# Substitutions in a minibinder against a DUF370 protein

The target was the DUF370 domain-containing protein from a Chloroflexota bacterium.

Target sequence: MVVAQSHNGASELVHVGFGHFLAVDKILALANMSKGTAPIQRLVRDAKKRGNIVDMTTGRKTKTAVITQSGHIVLLAITPEAVAGRVSGRTARESLAEGE

Starting binder sequence: PSEEERLEYKKRVAKRKLKILMERAETTDYPRFFYKLAKQAYKAYKKRGLLSEDDIEESKKRLKRIEKRIIKAEKEANQ

Folding the sequences together gives this model.
């Protein structure tokens, strides 16, 4: 699971596949749905019952559940690693220079 | 914005995200799931210098209380 952090206070957008974008500051965590355990599957099911799902998979296999500050869960068809790399605007190996 | 202003914003965001994760560990039906996320965020933010000494101390105490509550609840569920 990956905890995301934005740069410099601006509410930056990250492209999460198929023309969808998310505000980086709204992301609390990324959970892997391809290797998801029972807790994440149940959490997603319960969010769906409450109407708190935003489906951005465009009908493709769900690979990531984005846990947000509002309590909504956003479903994505790209991997958590792909999202994390895009959140920094750089690859994972380049993302740490500004935060430290 | 200045380097100091950028850093203060990052600290505010980190503090807020950590508080939300701890709160969800305390209030939702997924306490161990959110506890693990909170612990991961705590470690990452501490390593990056995004938490004040007061925030570190308070978060450590709160995470310990959350963990004790989870262990107690899990023991009772197994009895």
């Amino acid at each position: 699971m990956v905890v995301a952090q934005s740069h410099n206070g601006a509410s930056e957008l990250v492209h999460v596949g198929f023309g969808h974008f998310l505000a980086v500051d709204k992301i609390l965590a990324l959970a892997n749905m391809s290797k998801g355990t029972a807790p994440i599957q149940r959490l997603v099911r319960d969010a769906k019952k409450r109407g708190n799902i935003v489906d951005m998979t465009t009908g493709r296999k769900t690979k990531t559940a984005v846990i947000t500050q509002s309590g909504h869960i956003v479903l994505l068809a790209i991997t958590p690693e792909a999202v994390a790399g895009r959140v920094s605007g750089r690859t994972a190996r380049e993302s740490l220079a500004e935060g430290e | 914005p200045s380097e100091e202003e950028r850093l203060e914003y990052k600290k505010r965001v980190a503090k807020r995200k950590l508080k939300i994760l701890m709160e969800r560990a305390e209030t939702t039906d997924y306490p161990r799931f959110f506890y693990k996320l909170a612990k991961q965020a705590y470690k990452a933010y501490k390593k990056r210098g995004l938490l004040s000494e007061d925030d570190i101390e308070e978060s450590k105490k709160r995470l310990k209380r959350i963990e004790k509550r989870i262990i107690k609840a899990e023991k009772e569920a197994n009895q």

All structures and effects on binding were computed predictions, not measurements.

## 1. Phe34Tyr and Ala41Pro

The first candidate combined Phe34Tyr and Ala41Pro in the binder's second helix, where Phe34 touched target Leu43 and Ala41 touched target Val3. In a word, predicted binding was worse, and the starting design remained the parent. No reliable complex emerged. Proline may have disrupted the helix, although the two substitutions were not separated.

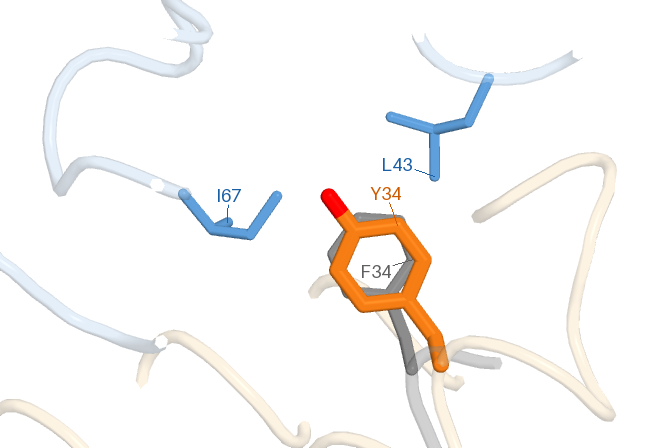
Phe34Tyr near target Leu43 and Ile67, with the old side chain gray, the new one orange and target residues blue. Each close-up shows one of several predicted models, with close polar atoms joined by dashes; the description keeps to bonds found in a majority of the models.

## 2. Phe33Leu

Phe33Leu replaced a second-helix ring that lay against target Met1, Ile40, Leu43 and Ile67. The predicted effect was stronger binding, and this candidate became the parent.

The binder shifted, setting Leu33 against target Pro39 and Leu43 and moving its Phe34 from target Leu43 to Ile67. New hydrogen bonds joined binder Lys17 to the backbone of target Val24, and the backbone of binder Asp29 to target Arg42. The smaller side chain probably let the surrounding surface settle better.

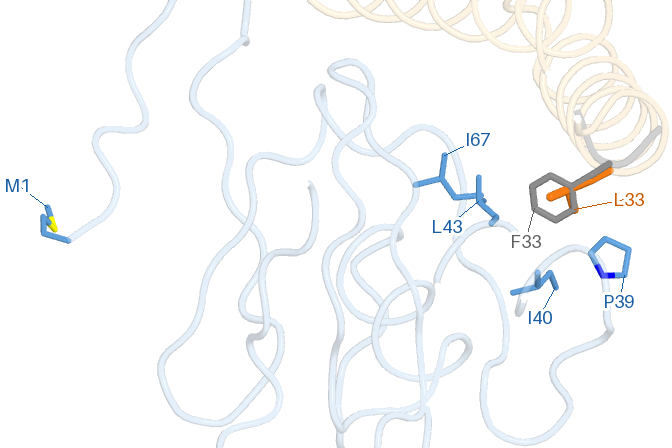
Phe33Leu with target Met1, Pro39, Ile40, Leu43 and Ile67.

## 3. Arg24Leu

Arg24Leu removed a first-helix arginine that hydrogen-bonded to the backbone of target Thr68 and Gln69. Modelled binding deteriorated sharply, and the parent was kept. The binder could not be placed with confidence, plausibly because leucine's side chain cannot donate hydrogen bonds.

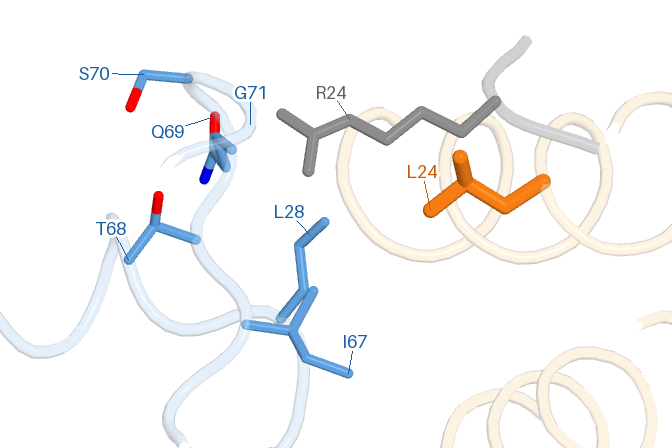
Arg24Leu beside target Leu28, Thr68 and Gln69.

## 4. Ala44Leu

Ala44Leu enlarged a second-helix residue that had no persistent contact with the target. The substitution left predicted binding about as it was and was not retained. Leucine also found no steady partner, which probably explained the indifference.

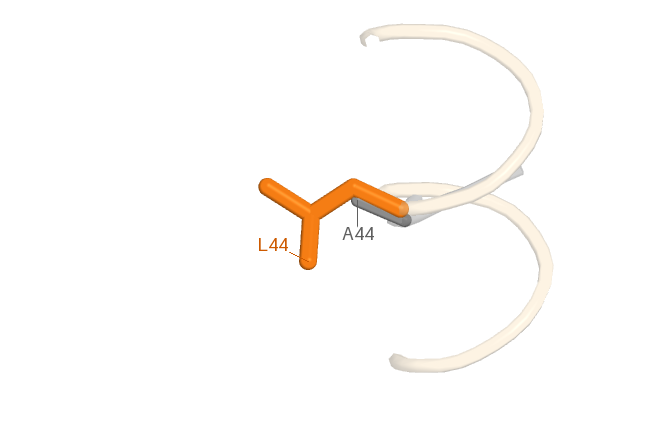
Ala44Leu, with no target residue near enough to be drawn.

## 5. Tyr9Glu and Leu21Gly

Tyr9Glu and Leu21Gly both altered the first helix. Tyr9 had rested against target Asn8, Gly9 and Asp25, hydrogen-bonding to the last, while Leu21 touched target Leu28. Put briefly, the prediction was much worse, and the parent stood.

No dependable binding arrangement was found. Glutamate could have repelled target Asp25, while glycine gave up nonpolar surface and could have loosened the helix.

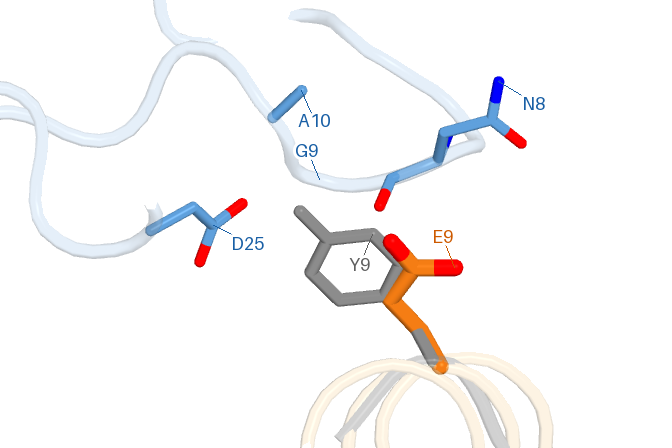
Tyr9Glu laid onto the parent's pose, with target Asn8, Gly9, Ala10 and Asp25.

## 6. Ile20Glu

Ile20Glu put a charge where the first helix met target Leu28 and Gln69. The expected effect was weaker binding, so the parent was unchanged. Glu20 kept the contact with target Leu28, which binder Arg24 now also touched, but lost target Gln69. The cost of partly burying a carboxylate beside leucine was a likely cause.

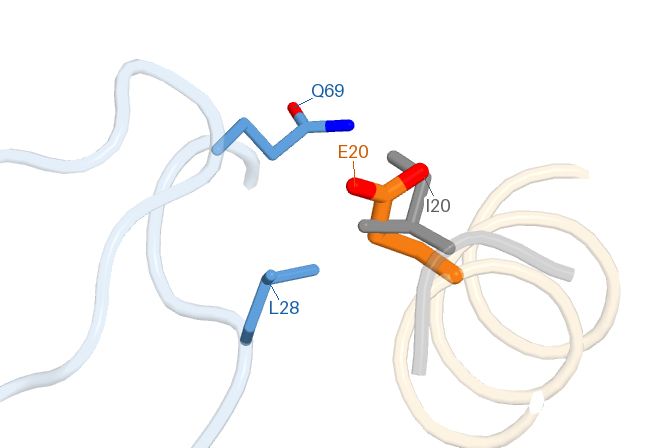
Ile20Glu with target Leu28 and Gln69.

## 7. Phe34Leu

Phe34Leu removed the second-helix ring resting on target Ile67. Computed binding fell steeply, and the candidate was dropped. Its placement on the target was uncertain, suggesting that hydrophobic character was insufficient here without the ring's reach and shape.

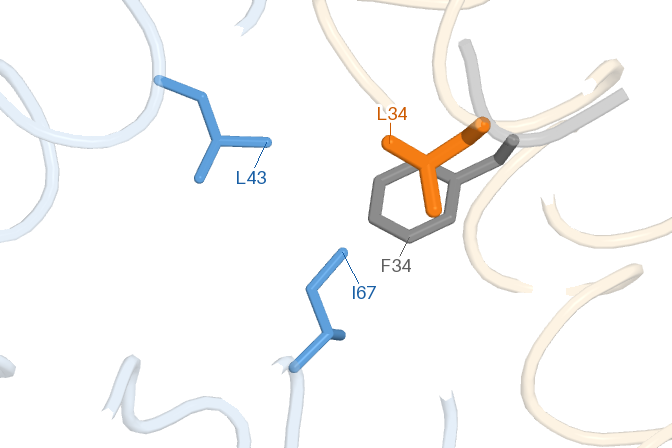
Phe34Leu near target Leu43 and Ile67.

## 8. Arg16Gln and Leu21Tyr

In the first helix, Arg16Gln changed a hydrogen-bond partner of target Gln69, and Leu21Tyr changed a neighbour of target Leu28. The pair greatly weakened predicted binding and was discarded. No trustworthy complex resulted. Glutamine may have been too short, or tyrosine too bulky, but neither was examined alone.

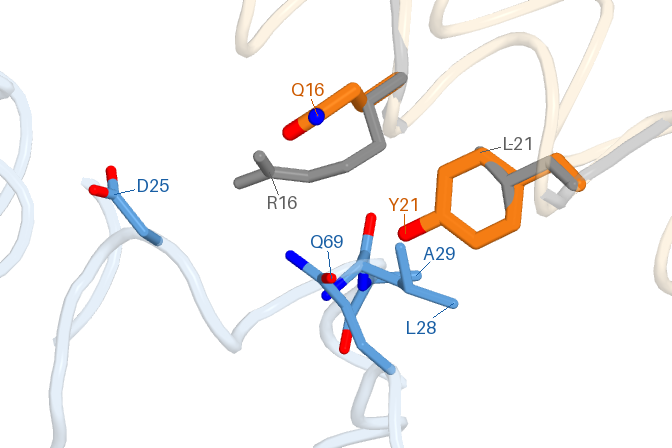
Leu21Tyr and Arg16Gln laid onto the parent's pose, with target Asp25, Leu28, Ala29 and Gln69.

## 9. Arg24Lys

Arg24Lys preserved the positive charge of the residue bonded to the backbone of target Thr68 and Gln69. The computed verdict, in a word, was worse, and the parent stayed.

The binder moved, and Lys24 lay against target Leu28 without those hydrogen bonds. Charge alone seemed inadequate: arginine's broad guanidinium group can bridge neighbouring carbonyls in a way that lysine's amine does not readily match.

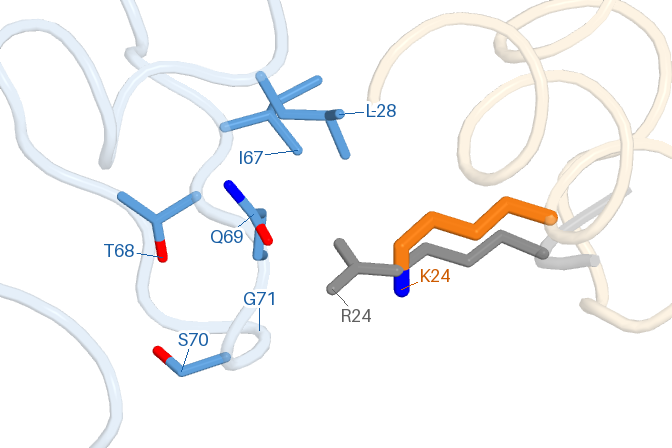
Arg24Lys with target Leu28, Thr68 and Gln69.

## 10. Tyr9Trp, Arg16Ile and Leu33Val

This candidate carried Tyr9Trp and Arg16Ile in the first helix and Leu33Val in the second. Tyr9 had touched target Asn8 and Gly9 and hydrogen-bonded to Asp25, Arg16 had bonded to target Gln69, and Leu33 had met target Pro39 and Leu43. The predicted effect was far weaker binding, and none was retained.

In the shifted complex, Trp9 touched only target Gly9, Ile16 had no stable partner, and Val33 met target Pro39, Ile40 and Leu43. Binder Lys17 lost its bond to target Val24 and its contact with Asp25. The lost hydrogen bonds probably mattered, though no single substitution could be blamed.

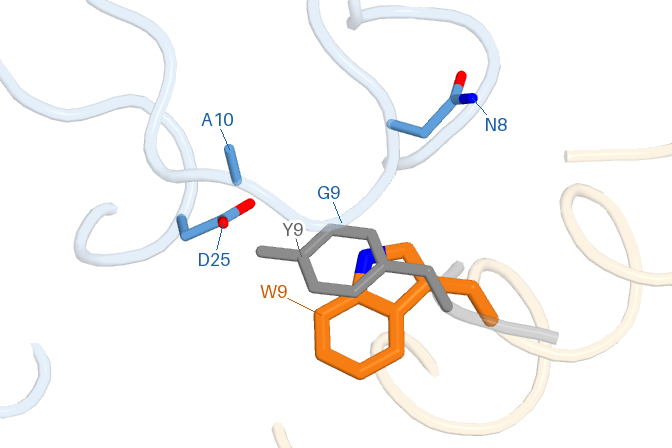
Tyr9Trp with target Asn8, Gly9, Ala10 and Asp25.

## 11. Lys10Ala, Asp29Asn and Leu37Tyr

Lys10Ala changed a first-helix residue lacking steady target contact, Asp29Asn a loop residue whose backbone bonded to target Arg42, and Leu37Tyr a second-helix residue touching target Ala29. Modelled binding improved, and all three passed into the new parent.

Tyr37 spanned target Ala29 and Ile67, Asn29 kept the backbone bond, and binder Ala10 remained unengaged. As the binder shifted, its Tyr9 gained target Ala10 and its Leu33 lost target Leu43. Broader coverage by the new ring was a plausible contributor, but the other substitutions could also have helped.

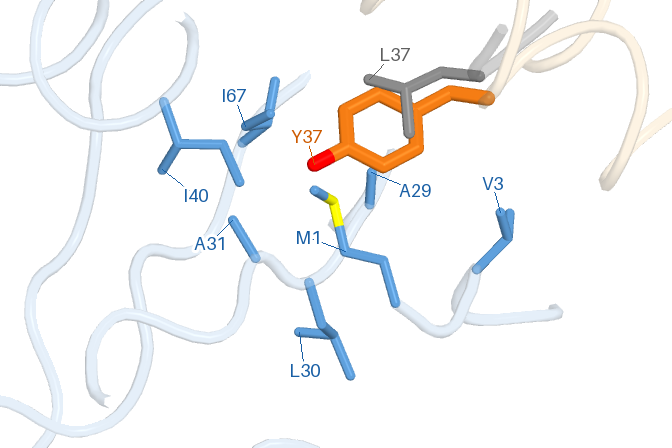
Leu37Tyr among target residues including Ala29, Ala31 and Ile67.

## 12. Leu21Val and Arg48Phe

Leu21Val shortened a first-helix contact with target Leu28, while Arg48Phe replaced a second-helix residue that grazed target Gln5. Together they weakened computed binding severely and were set aside. Neither new side chain held a lasting contact. Valine probably fell short of target Leu28, although a cost from Phe48 could not be excluded.

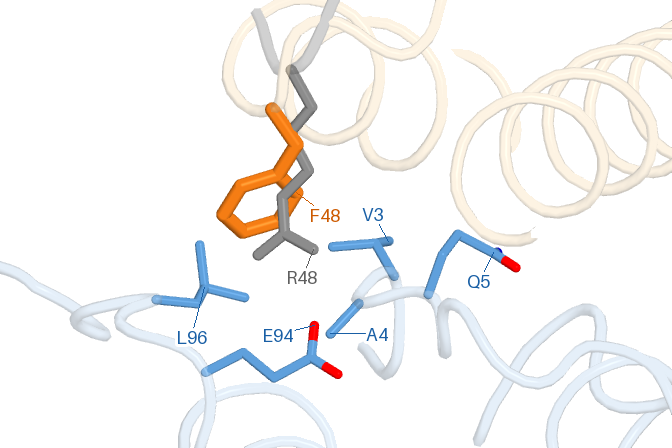
Arg48Phe with target Val3, Ala4, Gln5, Glu94 and Leu96.

## 13. Phe34Leu

Phe34Leu was now made in the parent carrying Tyr37, where Phe34 still contacted target Ile67. In short, predicted binding was far worse, and phenylalanine stayed.

Leu34 made no steady contact, and the binder shifted. Its Tyr37 gained target Ala31, but its Tyr9, Arg24 and Asn29 lost their hydrogen bonds to target Asp25, Thr68 and Arg42, respectively. The Phe34 ring thus appeared to help align distant parts of the interface.

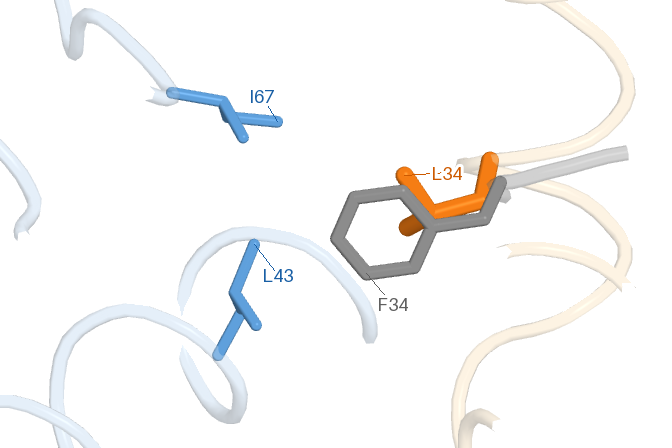
Phe34Leu with target Leu43 and Ile67.

## 14. Tyr37Leu and Gln40Lys

Tyr37Leu and Gln40Lys altered the second helix, where Tyr37 covered target Ala29 and Ile67 and Gln40 brushed target Met1 and Val2. The expected effect was much weaker binding, and the parent was retained. The complex could not be modelled reliably. Losing the ring may have hurt, but earlier parents had tolerated Leu37, so the lysine or the changed background probably mattered too.

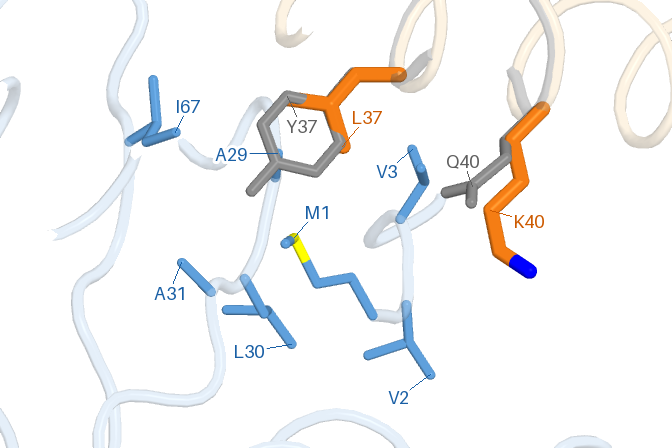
Tyr37Leu and Gln40Lys laid onto the parent's pose, near target Met1, Val2, Ala29 and Ile67.

## 15. Arg24Lys

Arg24Lys was repeated in the current parent, whose arginine still bonded to the backbone of target Thr68 and Gln69. Predicted binding deteriorated greatly, and arginine was kept. Lysine again traded those bonds for contact with target Leu28, supporting the inference that the geometry of the donor mattered.

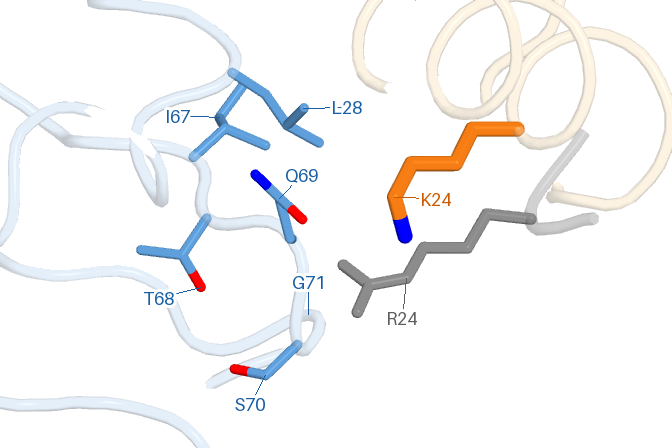
Arg24Lys near target Leu28 and the stretch from Ile67 to Gly71.

## 16. Tyr37Asn

Tyr37Asn placed a small amide where the ring had covered target Ala29 and Ile67. This substitution drastically weakened modelled binding and was not carried forward. No convincing placement remained, probably because asparagine was too short and polar for this nonpolar patch.

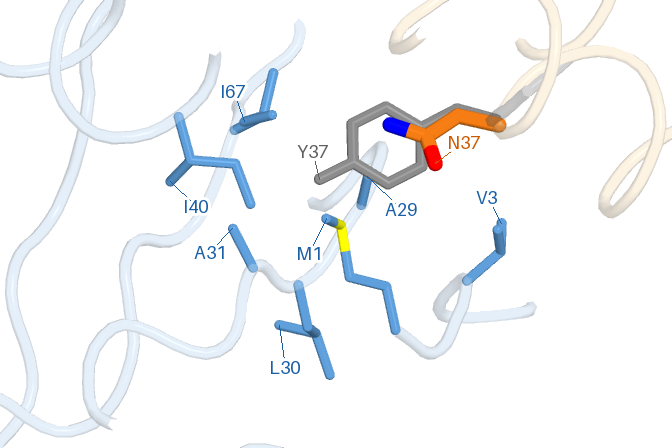
Tyr37Asn laid onto the parent's pose, near target Ala29, Ala31 and Ile67.

## 17. Ala44Leu and Arg48Glu

Ala44Leu and Arg48Glu changed the end of the second helix, where Ala44 lacked a steady partner and Arg48 skimmed target Gln5. In a word, predicted binding was better, and both were adopted.

Leu44 now rested on target Val3, while Glu48 only grazed target Ala4 and Gln5. Binder Ala10, Gln40 and Leu50 gained contacts with target His7, Val2 and Gln5, respectively. Closer engagement of the target's N-terminal segment probably supplied the gain. Because Ala44Leu alone had been neutral in an earlier parent, its new contact may have depended on Glu48 or on the intervening substitutions.

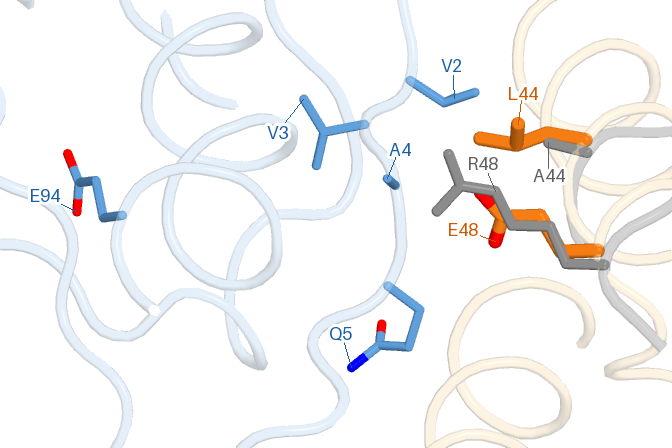
Arg48Glu and Ala44Leu with target Val2, Val3, Ala4, Gln5 and Glu94.

## What the predictions favored

Candidate 17 was the best overall, with far better predicted binding than the start and a confidently modelled interface. It carried Lys10Ala, Asp29Asn, Phe33Leu, Leu37Tyr, Ala44Leu and Arg48Glu.

Final binder sequence: PSEEERLEYAKRVAKRKLKILMERAETTNYPRLFYKYAKQAYKLYKKEGLLSEDDIEESKKRLKRIEKRIIKAEKEANQ

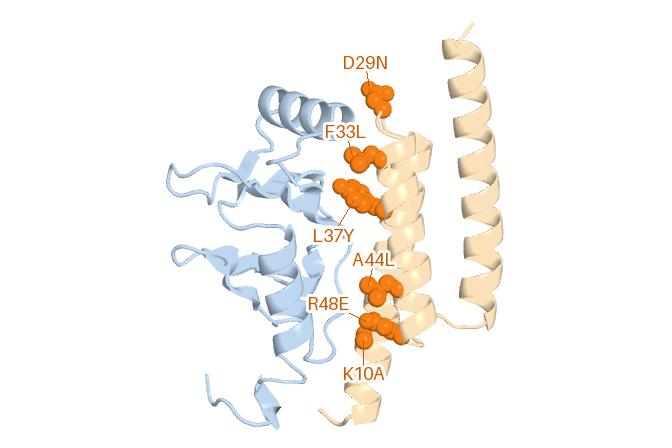
The final complex, with the target pale blue, the binder pale orange and side chains that differ from the start as orange spheres.

On the binder's first helix, the predictions favored nonpolar Ile20 and Leu21 against target Leu28, flanked by hydrogen-bond donors. Arg24, bonded to the backbone of target Thr68 and Gln69, was the best supported of these donors. Tyr9 and Arg16, partners of target Asp25 and Gln69, were changed only in combinations, and Lys17, bonded to the backbone of target Val24 and Ile27, was never varied. In the binder's loop, the backbone at position 29 and Tyr30 engaged target Arg42 and Asp46.

On the second helix, they favored leucine over phenylalanine at 33, aromatic Phe34 and Tyr37 against target Ile67, and Leu44 together with Glu48 beside the target's N-terminus. The substitutions to avoid were lysine or leucine at 24, glutamate at 20, leucine at 34 and asparagine at 37. Combined substitutions also cautioned against resizing Leu21 or putting proline or glycine within the helices.